# Replacements in a minibinder against a cyclic nucleotide-binding domain-containing protein

The target is a cyclic nucleotide-binding domain-containing protein from Pseudomonadota, possibly a single domain of it.

Target sequence: MLVAGAPGAPAGNPRFSHFVQTVSVSTPLTLFLTQLLGPPPTAVQTWWTSAQCLQRQRGQPLIRAGEHWRHLWWVERGALRLYYLDRDGAESNKNFFLDGALCWPMTPTLRQQPVMFHVEPLEDSVVWTLPFPADADAPLPSAGWAPWAALEHRALCALLDGKMQREQEFLQLSARQRYARLLEQHPAWAERIALKHLASYLGVTDVSLSRLRSEMGLIKG

Starting binder: MTALEQLQEAANEDLSKEELKAELAKIMKQFLPDFEESDVKIADIEDEIIYYFMYKGRMVFVYVMK

All structures and outcomes here come from computed predictions, not from measurements of binding.

## Step 1: V60W, F61N, Y63T

Problem: On the binder's third strand, V60W adds an aromatic ring while F61N and Y63T remove theirs. How does this compare with its parent, the starting design?

Solution: Predicted affinity falls sharply, and the binder cannot be placed reliably. F61 had packed against target V23, V25, T34, P39 and P40, and Y63 against target Q21, V23, P41 and T42, while V60 only grazed the surface. Small polar side chains probably cover this largely nonpolar patch poorly, though the tryptophan may also contribute.

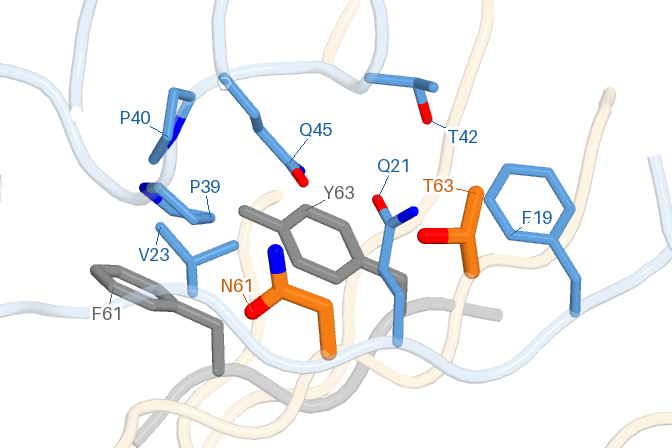
F61N and Y63T near target V23, P39, P40 and T42, with old side chains gray, new ones orange and target residues blue. Throughout, dashed lines are the polar contacts of just the one model drawn; the text goes by what most predictions agree on, which may be fewer bonds.

## Step 2: G57D, M65A

Problem: G57D puts a charge in a binder loop, and M65A trims a third-strand side chain. What follows?

Solution: The design ranks better and becomes the parent. D57, like the glycine, hardly meets the target. M65 had backbone hydrogen bonds to target H18 and F19, whereas A65 just brushes target Q21. Binder L7 gains target V23, and the third strand now pairs one residue further along the target, with binder F61 opposite target S24 instead of V23. This seating may explain the gain, but neither replacement is tested alone.

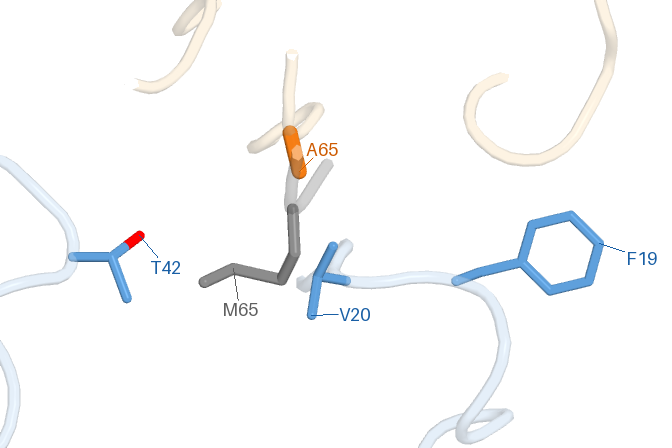
M65A beside target F19, V20 and T42.

## Step 3: E48Q, D57M

Problem: What happens when E48Q, on the binder's second strand, and D57M, in the loop, each remove a negative charge?

Solution: The variant ranks far worse. Q48 keeps the hydrogen bonds to target T42 but stops packing against it, M57 only skims target S26, and the binder shifts. These modest changes do not explain so large a drop.

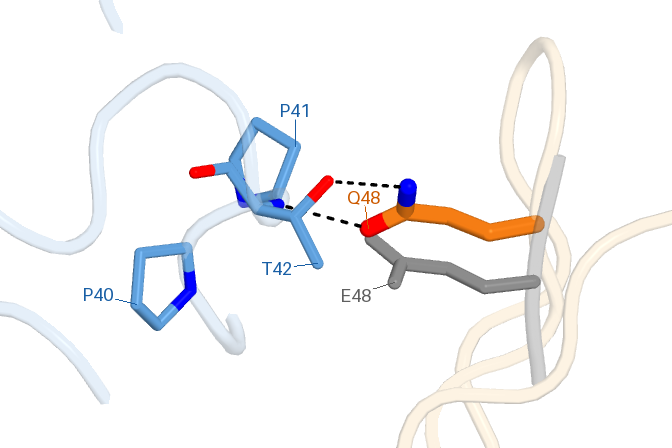
E48Q with target P40, P41 and T42.

## Step 4: I50L, Y55M, D57S

Problem: I50L and Y55M alter the second strand, and D57S the following loop. How does the binder fare?

Solution: It underperforms badly in silico, with no dependable bound arrangement. I50 had rested on target P39 and Y55 on target L2, while D57 made little contact. Different branching and a lost ring may spoil that packing, although the effects cannot be separated.

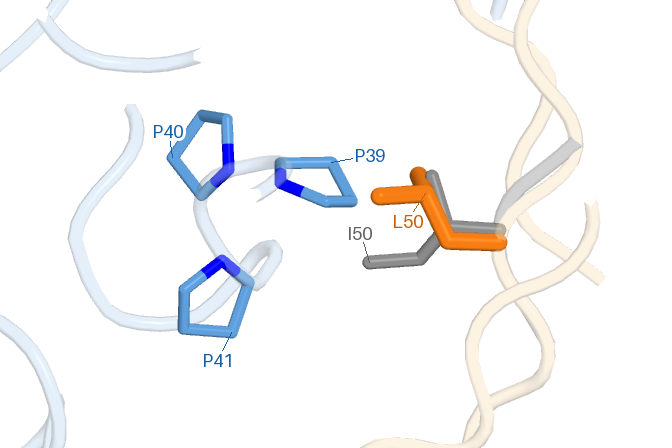
I50L laid onto the parent's pose, near target P39, P40 and P41.

## Step 5: N12D, Y52V, F61V

Problem: N12D adds a charge to the first helix, while Y52V and F61V put valines on neighboring strands. Which way does the prediction move?

Solution: Predicted affinity falls steeply, and no convincing complex emerges. N12 was peripheral, but both rings lay against target P39, with F61 also covering target S26, T34 and P40. Aromatic faces pack well on proline, and valine plausibly lacks the reach to substitute.

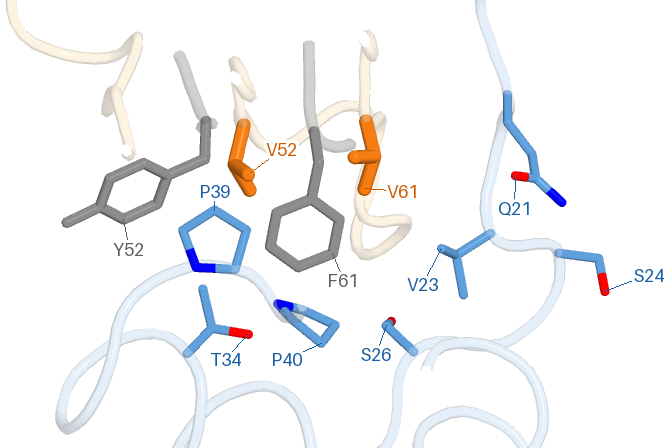
F61V and Y52V near target S26, T34, P39 and P40.

## Step 6: F31V, E48T, F61L

Problem: What comes of smaller side chains in the second helix, F31V, and in the sheet, E48T and F61L?

Solution: Together they are predicted to diminish binding greatly, leaving the binder's placement uncertain. F31 had no stable target contact, but E48 hydrogen-bonded to target T42 and F61 lay across target T34, P39 and P40. Threonine may be too short for those bonds, and leucine may be a poor substitute for a flat ring.

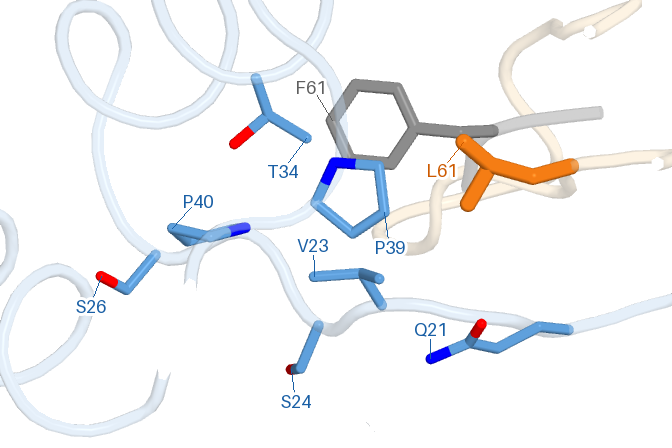
F61L among target S24, S26, T34, P39 and P40.

## Step 7: I45A, Y52H

Problem: I45A shortens a first-strand side chain, and Y52H gives the second strand a smaller ring. How does the pair rank?

Solution: It ranks about level with the parent, which is kept. A45 loses the contact with target P41, but H52 still sits against target P39. As the binder shifts, its F61 gains target Q45 and its E48 stops packing against target T42. The isoleucine appears dispensable here, and histidine seems an adequate ring.

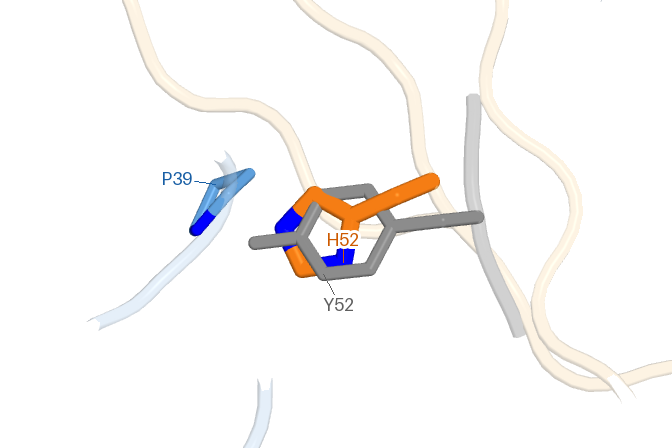
Y52H next to target P39.

## Step 8: A43I, R58Q, V60R

Problem: A43I enlarges a first-strand residue, while R58Q and V60R move a positive charge along the third strand. What is the result?

Solution: The design ranks far below the parent and has no trustworthy docking position. A43 had touched target P39, and R58 had packed against target V25 and bonded to the backbone of target S26. Crowding at the proline, loss of the arginine's contacts, or a new charge near nonpolar target L2, V23 and V25 could each be responsible.

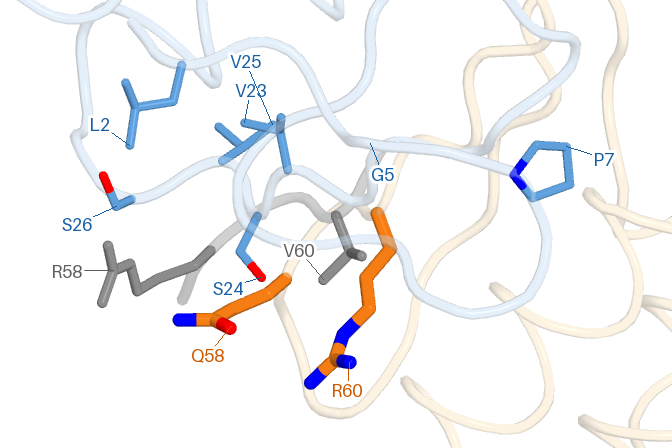
R58Q and V60R with target L2, V23, S24, V25 and S26.

## Step 9: L7S, F31M

Problem: L7S makes a first-helix position polar, and F31M puts a flexible chain in the second helix. Does predicted affinity change?

Solution: Predicted affinity falls. S7 gives up leucine's contact with target V23, although M31 reaches target P7. The binder moves, and its R58 and M59 lose their hydrogen bonds to target S26. New bonds from R58 to target S24 apparently do not compensate.

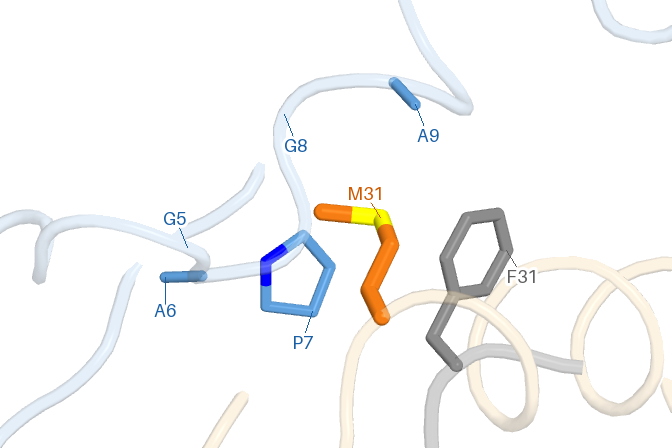
F31M near target A6, P7 and G8, with the old binder laid onto the new pose.

## Step 10: A3P, M59Y

Problem: How does the binder respond to A3P, early in its first helix, and M59Y, on its third strand?

Solution: It underperforms the parent in silico. P3 loses alanine's contact with target L2. Y59 retains target L31 and T34 and adds Q35, but its backbone pairs with target V25 instead of S26, and binder L7 leaves target V23. The shifted seating may cost more than the ring adds.

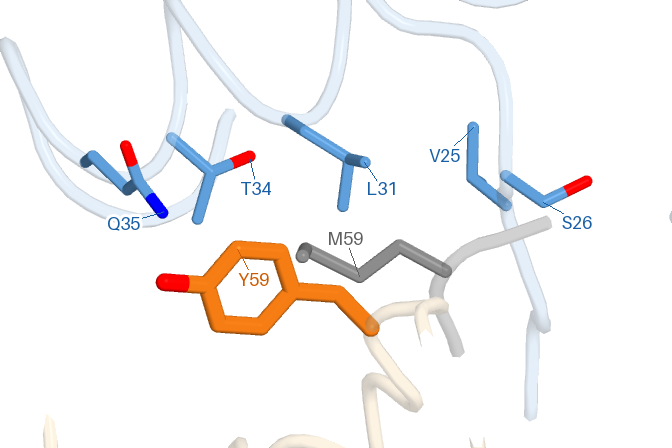
M59Y with target V25, S26, L31, T34 and Q35.

## Step 11: A3K, D57Y

Problem: A3K places a positive charge on the first helix, and D57Y a ring in the loop. What is expected?

Solution: The pair is predicted to diminish binding. Neither new side chain holds a target contact, whereas A3 had met target L2. Binder L7 also loses target V23, and binder R58 and F61 lose contacts with target S26, suggesting a partly indirect effect.

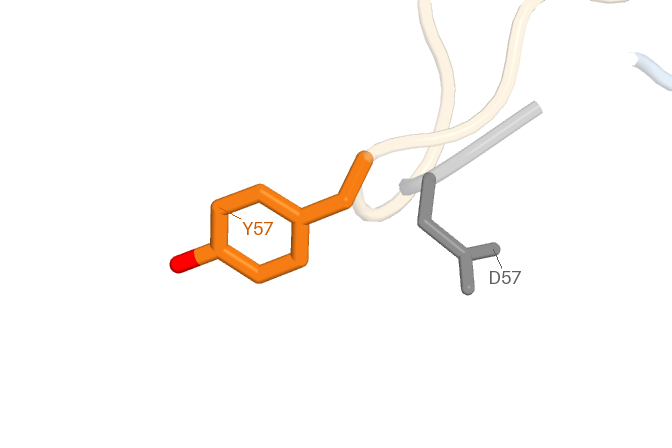
D57Y, with no target residue near enough to draw.

## Step 12: R58E, M59A, F61I

Problem: On the third strand, R58E reverses a charge while M59A and F61I reduce bulk. Where does this design rank?

Solution: It ranks far worse. A59 keeps target T34 but loses L31. I61 keeps target P39 but exchanges target S26, T34 and P40 for V23, V25 and W48, and E58 bonds to target S24. The strand still pairs, though displaced by one residue, so backbone bonding alone seems insufficient without suitable side-chain packing.

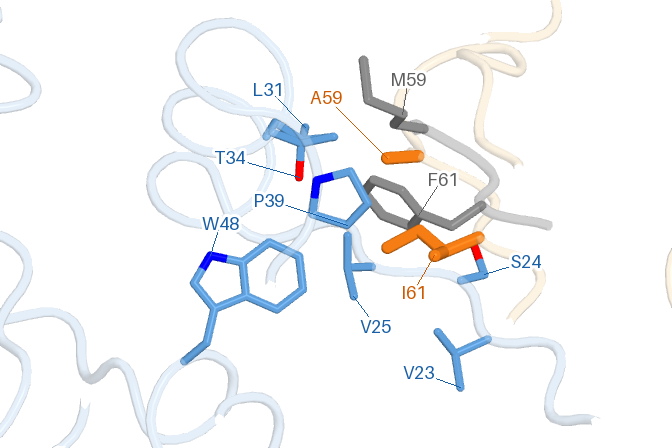
F61I and M59A among target V23, V25, L31, T34, P39 and W48.

## Step 13: N12M, A65I

Problem: N12M in the first helix and A65I near the binder's end both add hydrophobic surface. What do they do?

Solution: Predicted affinity falls a long way, and the model finds no reliable complex. Both original residues only brushed target Q21, so lost contacts do not account for the result.

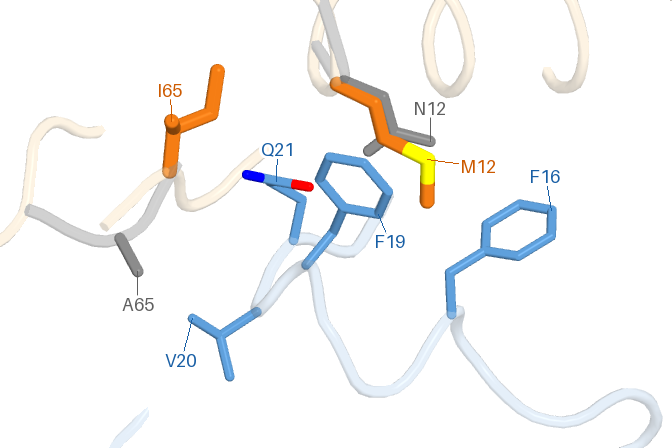
N12M and A65I laid onto the parent's pose, near target F16, F19, V20 and Q21.

## Step 14: L7V, M59E

Problem: L7V shortens a first-helix side chain, and M59E brings an acid to the third strand. How do they compare with the parent?

Solution: Predicted affinity is essentially unchanged, and the parent stays. V7 loses target V23, and the binder shifts. E59 still packs against target L31 and T34 and now hydrogen-bonds to both, with L31 through its backbone. Binder Y52 also gains target T34, so gains and losses may cancel.

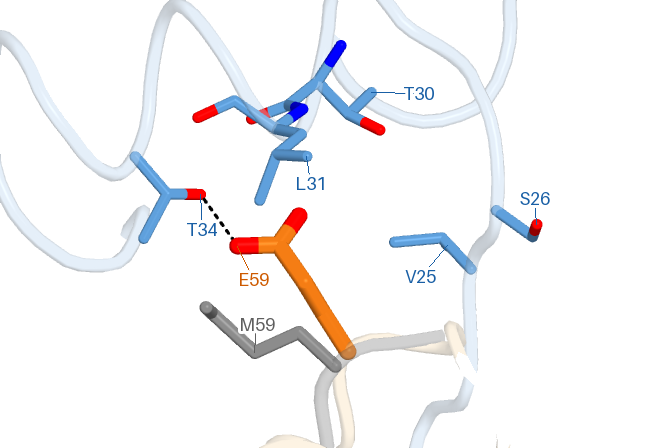
M59E beside target V25, S26, T30, L31 and T34.

## Step 15: E48G, M59E

Problem: What if M59E comes instead with E48G, which removes a second-strand side chain?

Solution: This combination underperforms heavily in silico, with no credible placement. Glycine cannot reproduce E48's packing against target P41 or its bonds to target T42, and it tends to loosen strands. Since step 14 tolerates M59E, E48G is the likelier cause, though it is not tested alone.

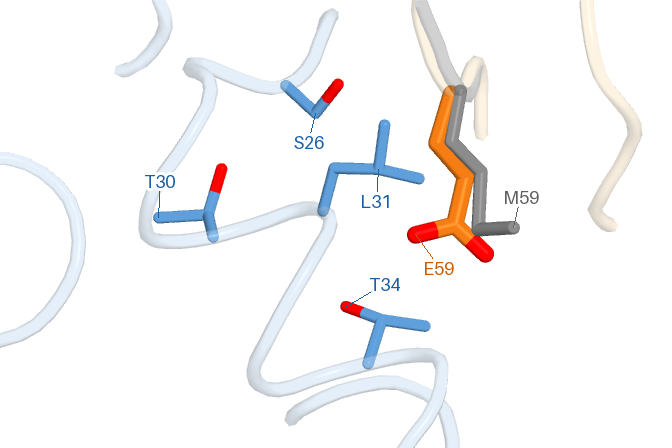
M59E laid onto the parent's pose, near target S26, T30, L31 and T34.

## Step 16: A3Y, F61Y

Problem: A3Y and F61Y introduce tyrosines into the first helix and third strand. What is the effect?

Solution: They are predicted to boost binding, and both pass into the new parent. Y61 preserves phenylalanine's packing and backbone pairing while adding hydrogen bonds to target T34 and the backbone of target T30. Binder Y52 also gains target T34, whereas Y3 loses target L2 and merely grazes V25. A hydroxyl finding polar partners beside an already seated ring is a plausible explanation, but A3Y may contribute.

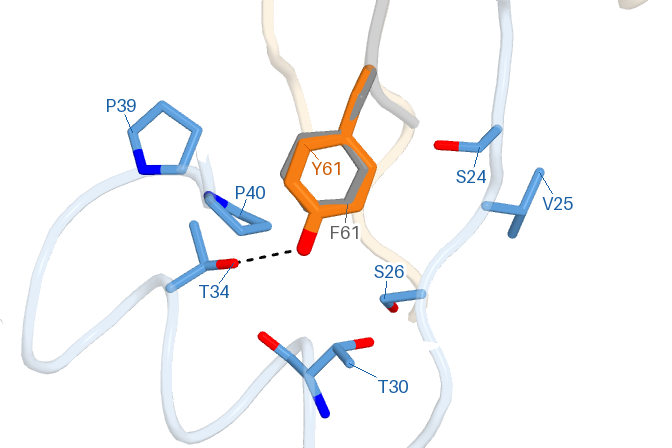
F61Y with target S24, S26, T30, T34, P39 and P40.

## Step 17: Q8E, L32N, A65K

Problem: Q8E adds an acid to the first helix, L32N makes a loop residue polar, and A65K adds a base to the third strand. How does the design fare?

Solution: Predicted affinity rises, making this the parent. E8 lies against target T22 where Q8 met target V23, and neither N32 nor K65 steadily touches the target. Binder I45 and Y63 lose contact with target P41 and Q45, respectively. The contacts leave the improvement unexplained.

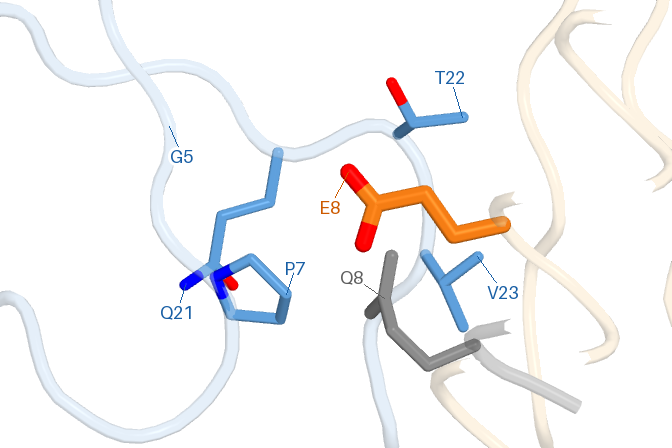
Q8E near target Q21, T22 and V23.

## Step 18: D57I, Y63M

Problem: D57I makes the loop more hydrophobic, and Y63M swaps a third-strand ring for a flexible chain. What follows?

Solution: The variant ranks far worse and cannot be docked with confidence. D57 scarcely met target L31, but Y63 packed against target P41 and T42 and hydrogen-bonded to the backbone of target P40. Methionine has neither ring nor hydroxyl, which probably matters, although D57I may share the blame.

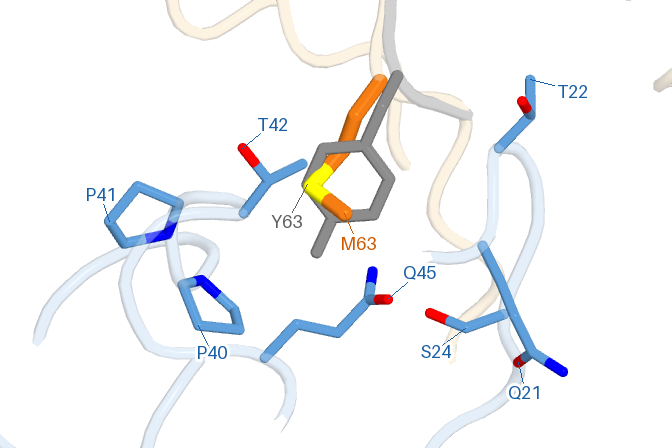
Y63M laid onto the parent's pose, near target T22, P40, P41 and T42.

## The design with A3Y, Q8E, L32N, G57D, F61Y and M65K

The best design comes from step 17 and carries forward steps 2 and 16, except that lysine supersedes alanine at position 65. It far outperforms the start in silico.

Final binder: MTYLEQLEEAANEDLSKEELKAELAKIMKQFNPDFEESDVKIADIEDEIIYYFMYKDRMVYVYVKK

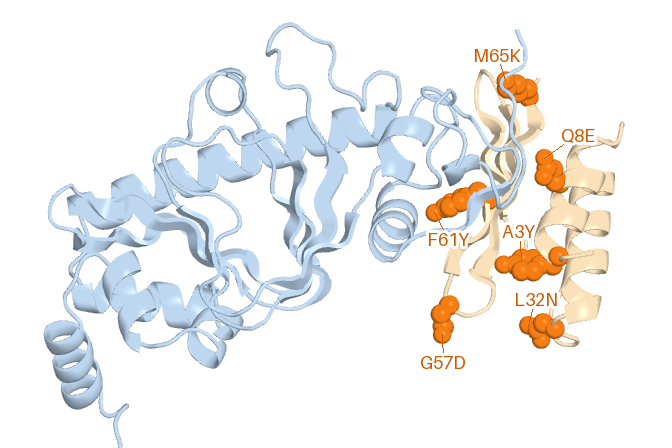
The final complex, with the target pale blue, the binder pale orange and side chains that differ from the start as orange spheres.

## What this target wants from a binder

The predictions favor a strand that pairs with the target's own, with the backbones of binder positions 59, 61 and 63 bonded to target S26, S24 and T22. They favor rings at 61 and 63: every variant lacking either ranks far worse, though always with other replacements present. Tyrosine suits both, packing against the target's P39 to P41 prolines while hydrogen-bonding nearby.

Around this core, the favored binder keeps E48 bonded to target T42, and A43, I50 and a ring at 52 against target P39. Hydrophobic M54 and M59 cover target L31, while binder L4 and L7 meet target V25 and V23, and R58 bonds to the backbone of target S26. Binder A45 with H52, or V7 with E59, is tolerated without gain.

The predictions disfavor combinations that strip the rings, replace E48 or R58, or add hydrophobic bulk at binder positions 12 and 65 together. Every variant replacing binder D57 also ranks lower, so keeping it is prudent, even though its contacts offer no reason.